# Binder side chains at the surface of an Oceanobacillus esterase

The target is a putative esterase of the alpha/beta hydrolase fold from Oceanobacillus, and the sequence shown may be one domain of it. The binding site is formed mostly by loops, with a smaller contribution from helices, and mixes aromatic, aliphatic and charged side chains.

Target sequence: MNSILFIHSAGPQEGREGSQLLAHYLKKECVNTHNIIHPAMPSPLDPYYAEWRKVIRRTLDLVEGEVTLIGHSLGGSVLLKFLAEEEVNIPINKLISIAAPFWGINKEWQRKDFILHSNISEKNPDVPNIFFLHSKLDAIVPIEHMQRYSKHFPQAKFIELEGDAHLFTDGLPMLVELLKEV

Starting binder, a 68-residue minibinder: RIMRVRSKKYILEIELNFLGDDRWKVRLRLKDASTGELLRETVFEAVFSIFALDSIQTAGQEVVESLD

All structures and all effects on binding described here come from computation, and none has been measured. Each step makes one or two swaps in the binder and compares the variant with the reference, the best design up to that point. The starting design is the first reference, and it meets the target through three strands and a helix.

## The strands and helix positions 50 and 51

Step 1 combines F18H and I50L. The binder's Phe18, on the second strand, rests against the target's Lys107 and Glu108, while Ile50, in the helix, lies on the target's Trp103 and Trp109. The pair is computed to be unfavorable and is dropped. His18 keeps only Glu108, and Leu50 adds Glu108 to the tryptophan contacts. Lost packing against Lys107 may contribute, but the swaps cannot be separated.

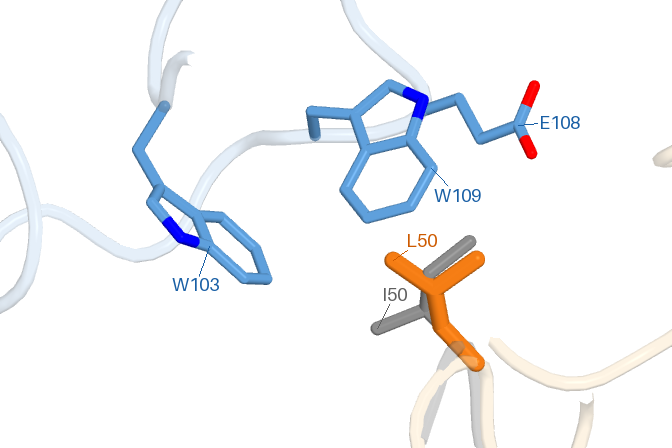
The I50L swap beside Trp103, Glu108 and Trp109, with the old side chain in gray, the new one in orange and target residues in blue. In every panel, a dashed line is a polar contact in that particular model; a bond that most other predictions lack is treated as absent in the text.

Step 2 pairs R1F with I50M, again replacing the isoleucine that lies on the tryptophans. The binder's Arg1 forms a salt bridge with the target's Glu108 and a hydrogen bond to the backbone of its Ala139. The computed effect is strongly unfavorable, and the reference stands. The variant has no reliable placement on the target. Phenylalanine can make neither of arginine's polar interactions, a plausible cause, although Met50 may share the blame.

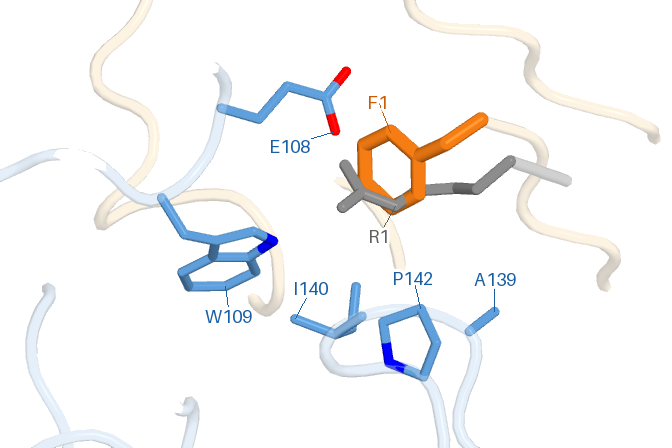
R1F near the target's Glu108, Trp109, Ala139 and Ile140.

In step 3, F51I replaces a helix residue that sits in a pocket lined by the target's Ala10, Pro47, Leu74, Trp103, Arg111 and Phe114. This swap is computed to be strongly unfavorable and is discarded. Ile51 no longer reaches Leu74 or Phe114, suggesting that a short, branched side chain leaves part of the pocket empty. The binder's Glu62 also comes near the target's Glu17, which may add repulsion.

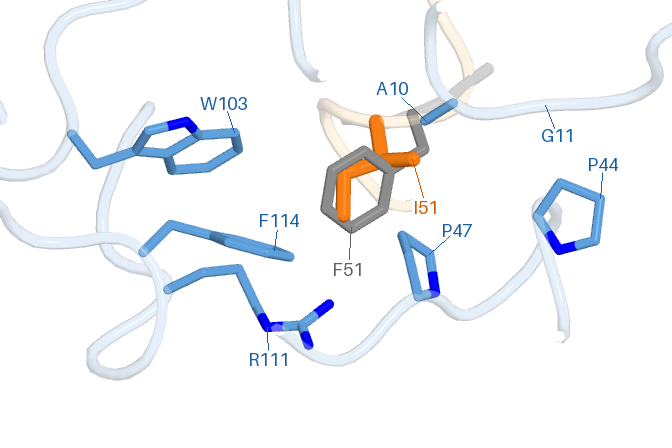
F51I among the target's Ala10, Pro47, Trp103, Arg111 and Phe114.

Step 4 applies I50A alone to the side chain lying on the target's Trp103 and Trp109. The swap is computed to be about neutral, so the reference keeps isoleucine. Ala50 retains Trp109 and gives up Trp103, which implies that packing on Trp103 from this position is worth little.

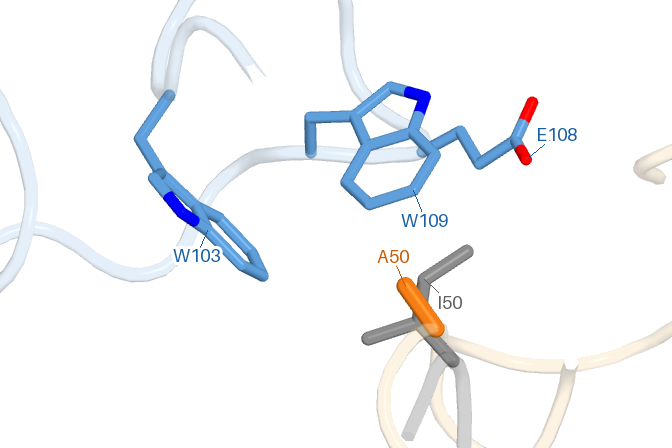
I50A next to the target's Trp103, Glu108 and Trp109.

Step 5 puts an aromatic ring against the same tryptophans with I50Y. The result is computed to be strongly unfavorable, and the swap is rejected. The variant's binding arrangement is too uncertain to assign contacts. Since alanine is tolerated, the likely problem is a lack of room for tyrosine.

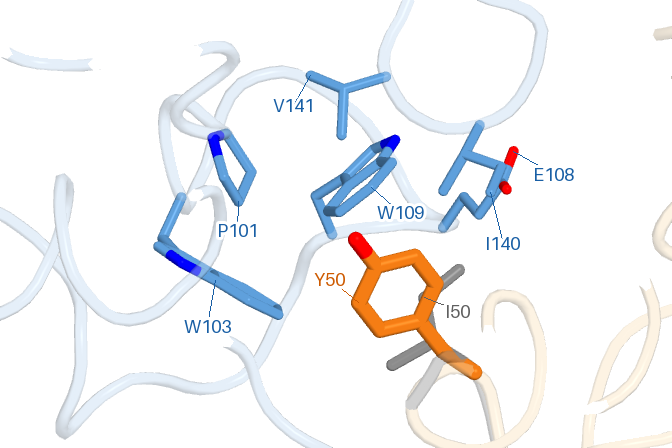
I50Y with the target's Trp103, Glu108, Trp109 and Ile140.

Step 6, F51S, returns to the phenylalanine in the pocket containing the target's Leu74 and Phe114. It is computed to be highly unfavorable, leaving the reference unchanged. Again no dependable model of the complex emerges. A small, polar serine would leave this largely nonpolar pocket unfilled, probably removing an anchor for the helix.

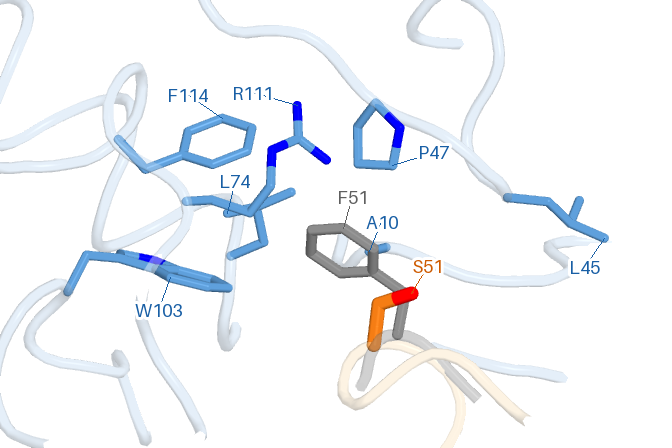
The F51S variant laid onto the earlier design's pose, with the target's Pro47, Leu74, Trp103 and Phe114.

## The surfaces around target Ile140, Pro12 and Glu108

Step 7 makes L53A in the helix, where the binder's Leu53 packs against the target's Ile140. The swap is computed to be unfavorable and is not kept. Ala53 only grazes Ile140, so the cost probably reflects lost hydrophobic contact.

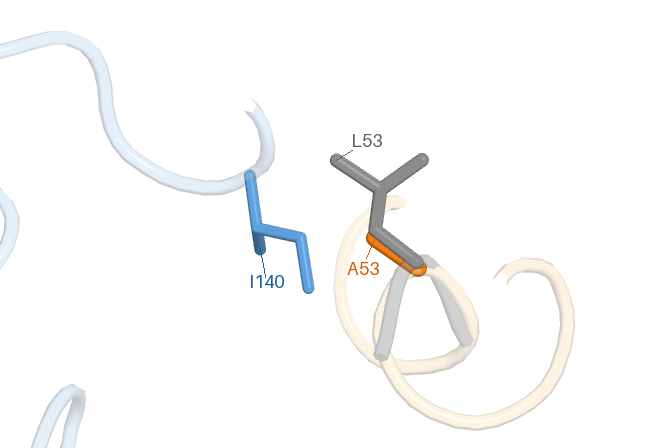
L53A beside the target's Ile140.

Step 8 combines L53N, at that same Ile140 contact, with S55A, at a serine that just brushes the target's Pro12. Together they are computed to be unfavorable, and both are dropped. Asn53 makes only marginal contact with the target's Glu108 and Ile140, while Ala55 settles onto Pro12. The binder's Ile50 trades Trp103 for Glu108. Weaker packing on Ile140 would fit step 7, though neither swap is isolated.

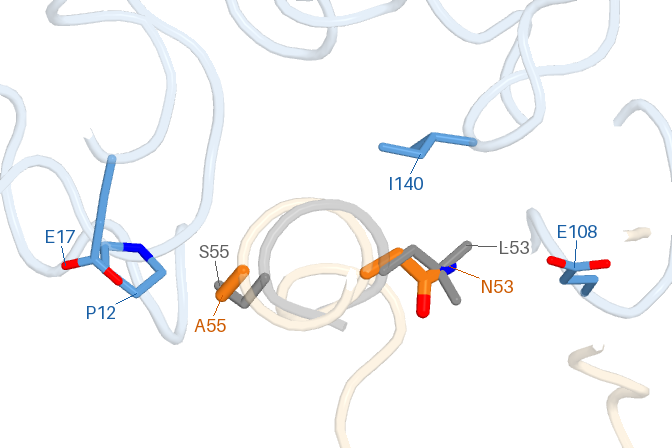
L53N and S55A with the target's Pro12, Glu17, Glu108 and Ile140.

In step 9, F18Q replaces the ring resting on the target's Lys107 and Glu108, and S55L replaces the serine near its Pro12. The computed outcome is unfavorable, so the reference holds. Gln18 touches only Glu108, Leu55 packs on Pro12, and the binder's Ile50 again shifts from Trp103 to Glu108. Both polar replacements of Phe18 lose Lys107, hinting that the ring usefully covers the lysine's aliphatic stem, but each comes with a second swap.

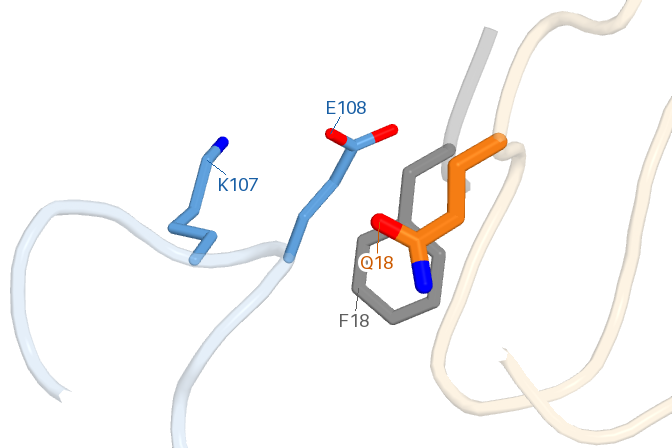
F18Q beside the target's Lys107 and Glu108.

Step 10 tests R1Y alone, at the arginine bonded to the target's Glu108 and the Ala139 backbone. It is computed to be strongly unfavorable and is discarded. Tyr1 packs against the target's Glu108, Trp109, Ile140 and Pro142, and hydrogen bonds to Trp109 and the Ile140 backbone. These new contacts apparently cannot replace the salt bridge and the Ala139 bond.

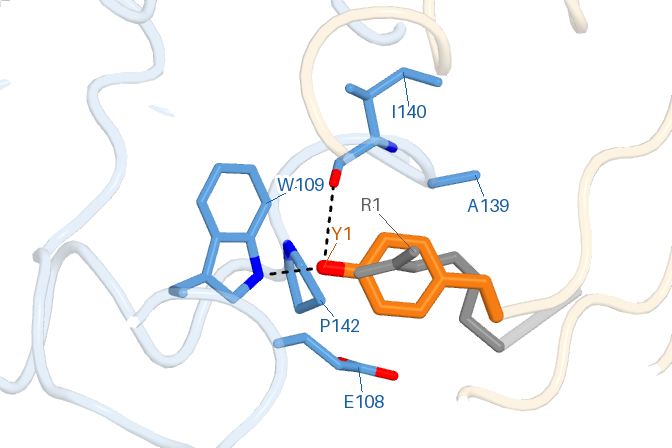
R1Y among the target's Glu108, Trp109, Ala139, Ile140 and Pro142.

Step 11 introduces Q57M in the helix, where Gln57 lies against the target's Ile140. The effect is computed to be essentially neutral, and glutamine stays in the reference. Met57 packs on Ile140 as well, while the binder's Arg1 loses its bond to the Ala139 backbone. The glutamine amide seems dispensable here.

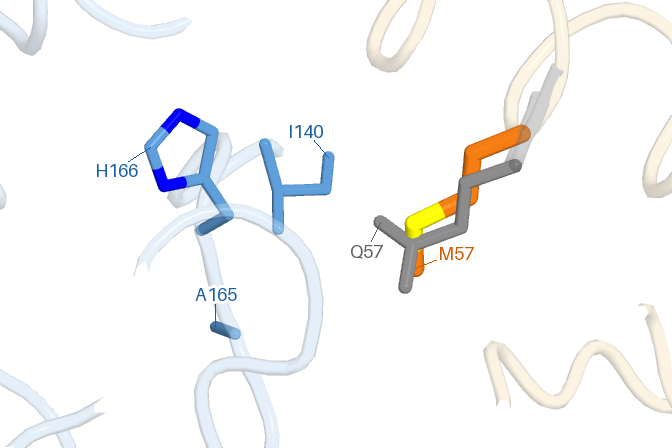
Q57M near the target's Ile140, Ala165 and His166.

Step 12 joins R1Q, at the arginine engaging the target's Glu108 and Ala139, with S55L beside its Pro12. This combination is computed to be unfavorable and is not carried forward. Gln1 preserves the Ala139 backbone bond but has no salt bridge. Leu55 finds no stable contact, and the binder's Ile50 gains Glu108. The penalty is smaller than with tyrosine, perhaps because part of arginine's role survives, although Leu55 complicates the comparison.

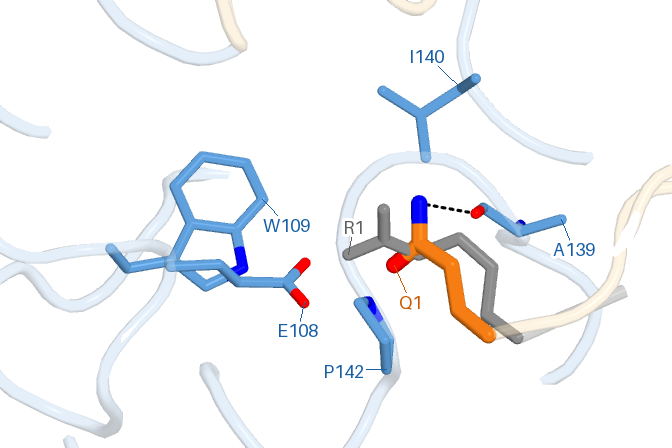
R1Q with the target's Glu108, Trp109, Ala139 and Ile140.

## Helix position 54 and the binder's N terminus

Step 13, D54E, lengthens by one methylene an acidic helix residue that packs against the target's Leu167. The swap is computed to be favorable, and this variant becomes the reference. Glu54 hydrogen bonds to the target's Ser9, Ser73 and His166, and packs on His166 and Leu167. The extra length probably brings the carboxylate to polar partners that aspartate cannot reach.

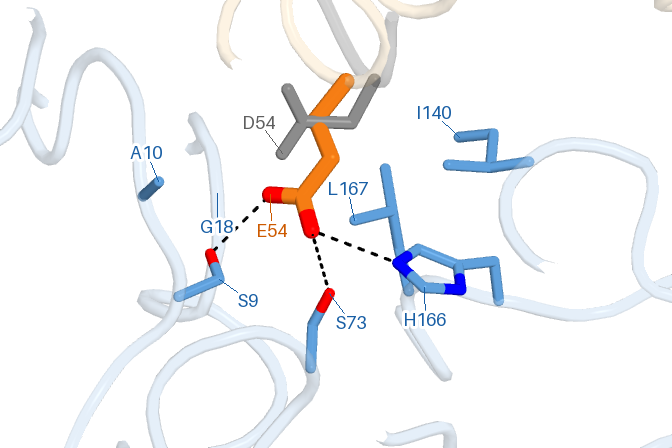
D54E with the target's Ser9, Ser73, His166 and Leu167.

Step 14 repeats R1Y on the Glu54 reference, where Arg1 still bonds to the target's Glu108 and Ala139. Once more the computed effect is strongly unfavorable, and arginine is retained. This time Tyr1 touches only the target's Pro142. Tyrosine's contacts differ between the two backgrounds, so their shared loss of arginine's interactions is the likelier explanation.

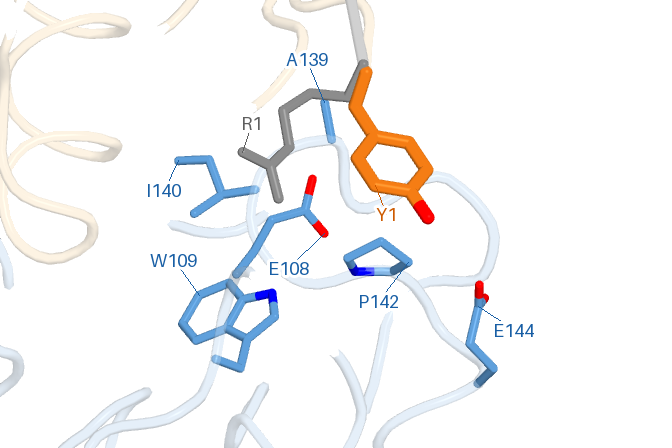
R1Y near the target's Glu108, Ala139, Pro142 and Glu144.

Step 15 combines R1L, at the salt bridge to the target's Glu108, with Q57H, at the glutamine on its Ile140. The pair is computed to be highly unfavorable and is rejected. Leu1 merely skims the target's Glu108, Ala139 and Ile140. His57 stays on Ile140, but the binder's Leu53 loses it. The missing polar contacts at position 1 fit the earlier results, though His57 may also contribute.

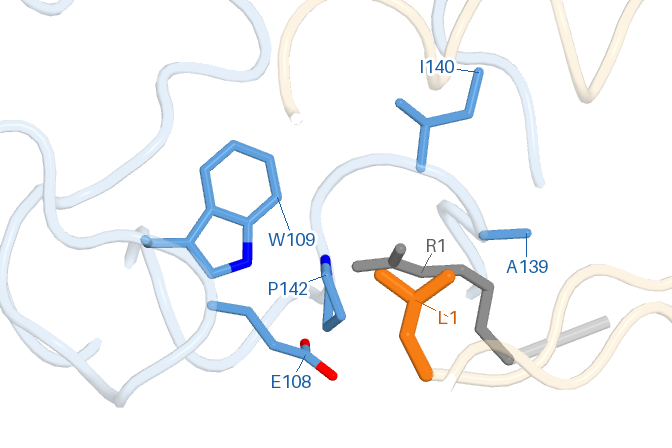
R1L beside the target's Glu108, Ala139 and Ile140.

## The target-facing side of the helix

Step 16 makes L53E and E54Q. Leu53 packs on the target's Ile140, and Glu54 bonds to its Ser9, Ser73 and His166. The double swap is computed to be strongly unfavorable, so the reference stands. Glu53 keeps Ile140 but places a negative charge near the target's Glu108, which the binder's Ile50 now also touches. Gln54 loses the hydrogen bonds and packs only on Leu167. Repulsion and lost bonding are both plausible causes, and their shares are unresolved.

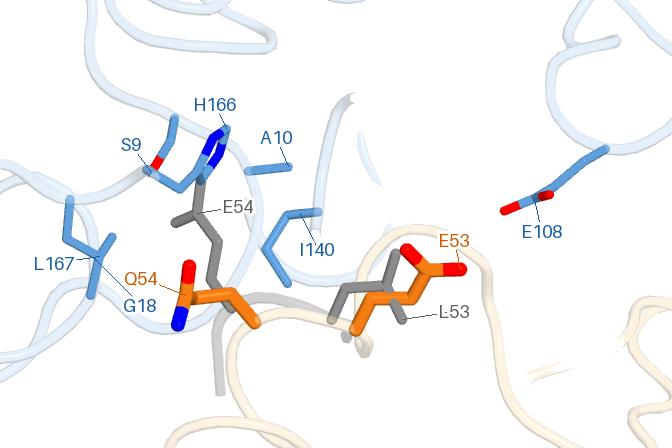
E54Q and L53E with the target's Ser9, Glu108, Ile140, His166 and Leu167.

In step 17, E54F alone replaces the glutamate bonded to the target's Ser9, Ser73 and His166. It is computed to be strongly unfavorable and is dropped. Phe54 packs against the target's Ala10, Trp109, Ile140 and His166 without hydrogen bonding. Elsewhere in the binder, Met3 picks up Ala139, Ile50 picks up Glu108, and Gln57 loses Ile140. Nonpolar packing appears to be a poor substitute for a carboxylate at this polar spot.

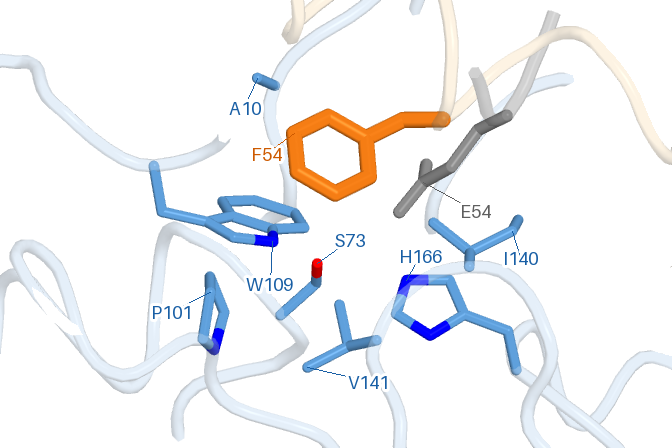
E54F among the target's Ala10, Ser73, Trp109, Ile140 and His166.

Step 18 pairs F51M, in the pocket containing the target's Leu74 and Phe114, with Q57Y, at the glutamine on its Ile140. The combination is computed to be favorable, and both swaps enter the reference. Met51 keeps all of phenylalanine's partners, including those that isoleucine misses, suggesting that reach matters more than aromaticity. Tyr57 spans the target's Ile140 and Leu167, and the binder's Met3 gains contact with Ala139. Broader coverage by tyrosine could explain the gain, but neither swap can be credited alone.

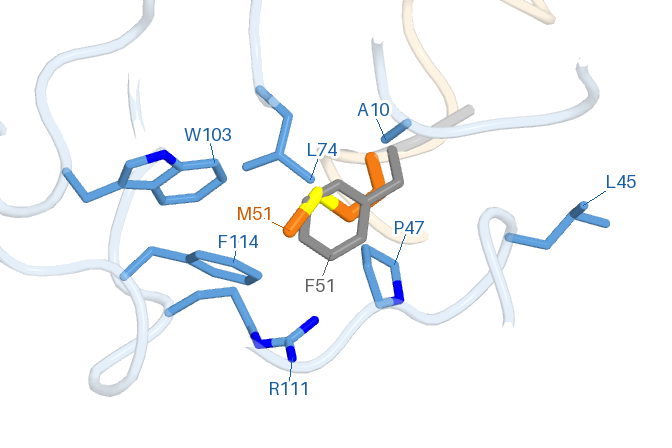
F51M among the target's Ala10, Pro47, Leu74, Trp103, Arg111 and Phe114.

## What the predictions favor at this site

The best design overall carries F51M, D54E and Q57Y. Its modelled interface is confident, and its predicted binding is far more favorable than that of the starting design.

Final binder: RIMRVRSKKYILEIELNFLGDDRWKVRLRLKDASTGELLRETVFEAVFSIMALESIYTAGQEVVESLD

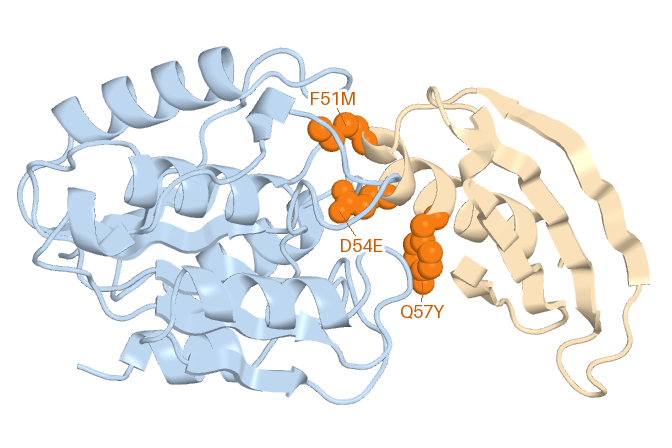
The final complex, with the target in pale blue, the binder in pale orange and side chains that differ from the start as orange spheres.

The predictions favor a binder with two polar anchors and a filled pocket. Arginine at position 1 pairs with the target's Glu108 and bonds to the Ala139 backbone, and every variant lacking it fares worse. Glutamate at position 54 reaches the target's Ser9, Ser73 and His166, where aspartate falls short and phenylalanine cannot bond. Position 51 calls for a hydrophobic side chain, phenylalanine or methionine, that extends to the target's Leu74 and Phe114. Short branched or small polar residues are best avoided there.

Around these anchors, the models favor covering the target's Ile140 with leucine at position 53 and, alongside Met51, tyrosine at position 57. Position 50 accepts isoleucine or alanine but not a bulky tyrosine. Evidence from paired swaps, which is less certain, supports keeping Phe18 against the target's Lys107, avoiding an acid at position 53 near its Glu108, and keeping the charge at position 54. No variant that adds packing on the target's Pro12 from position 55 shows a predicted gain.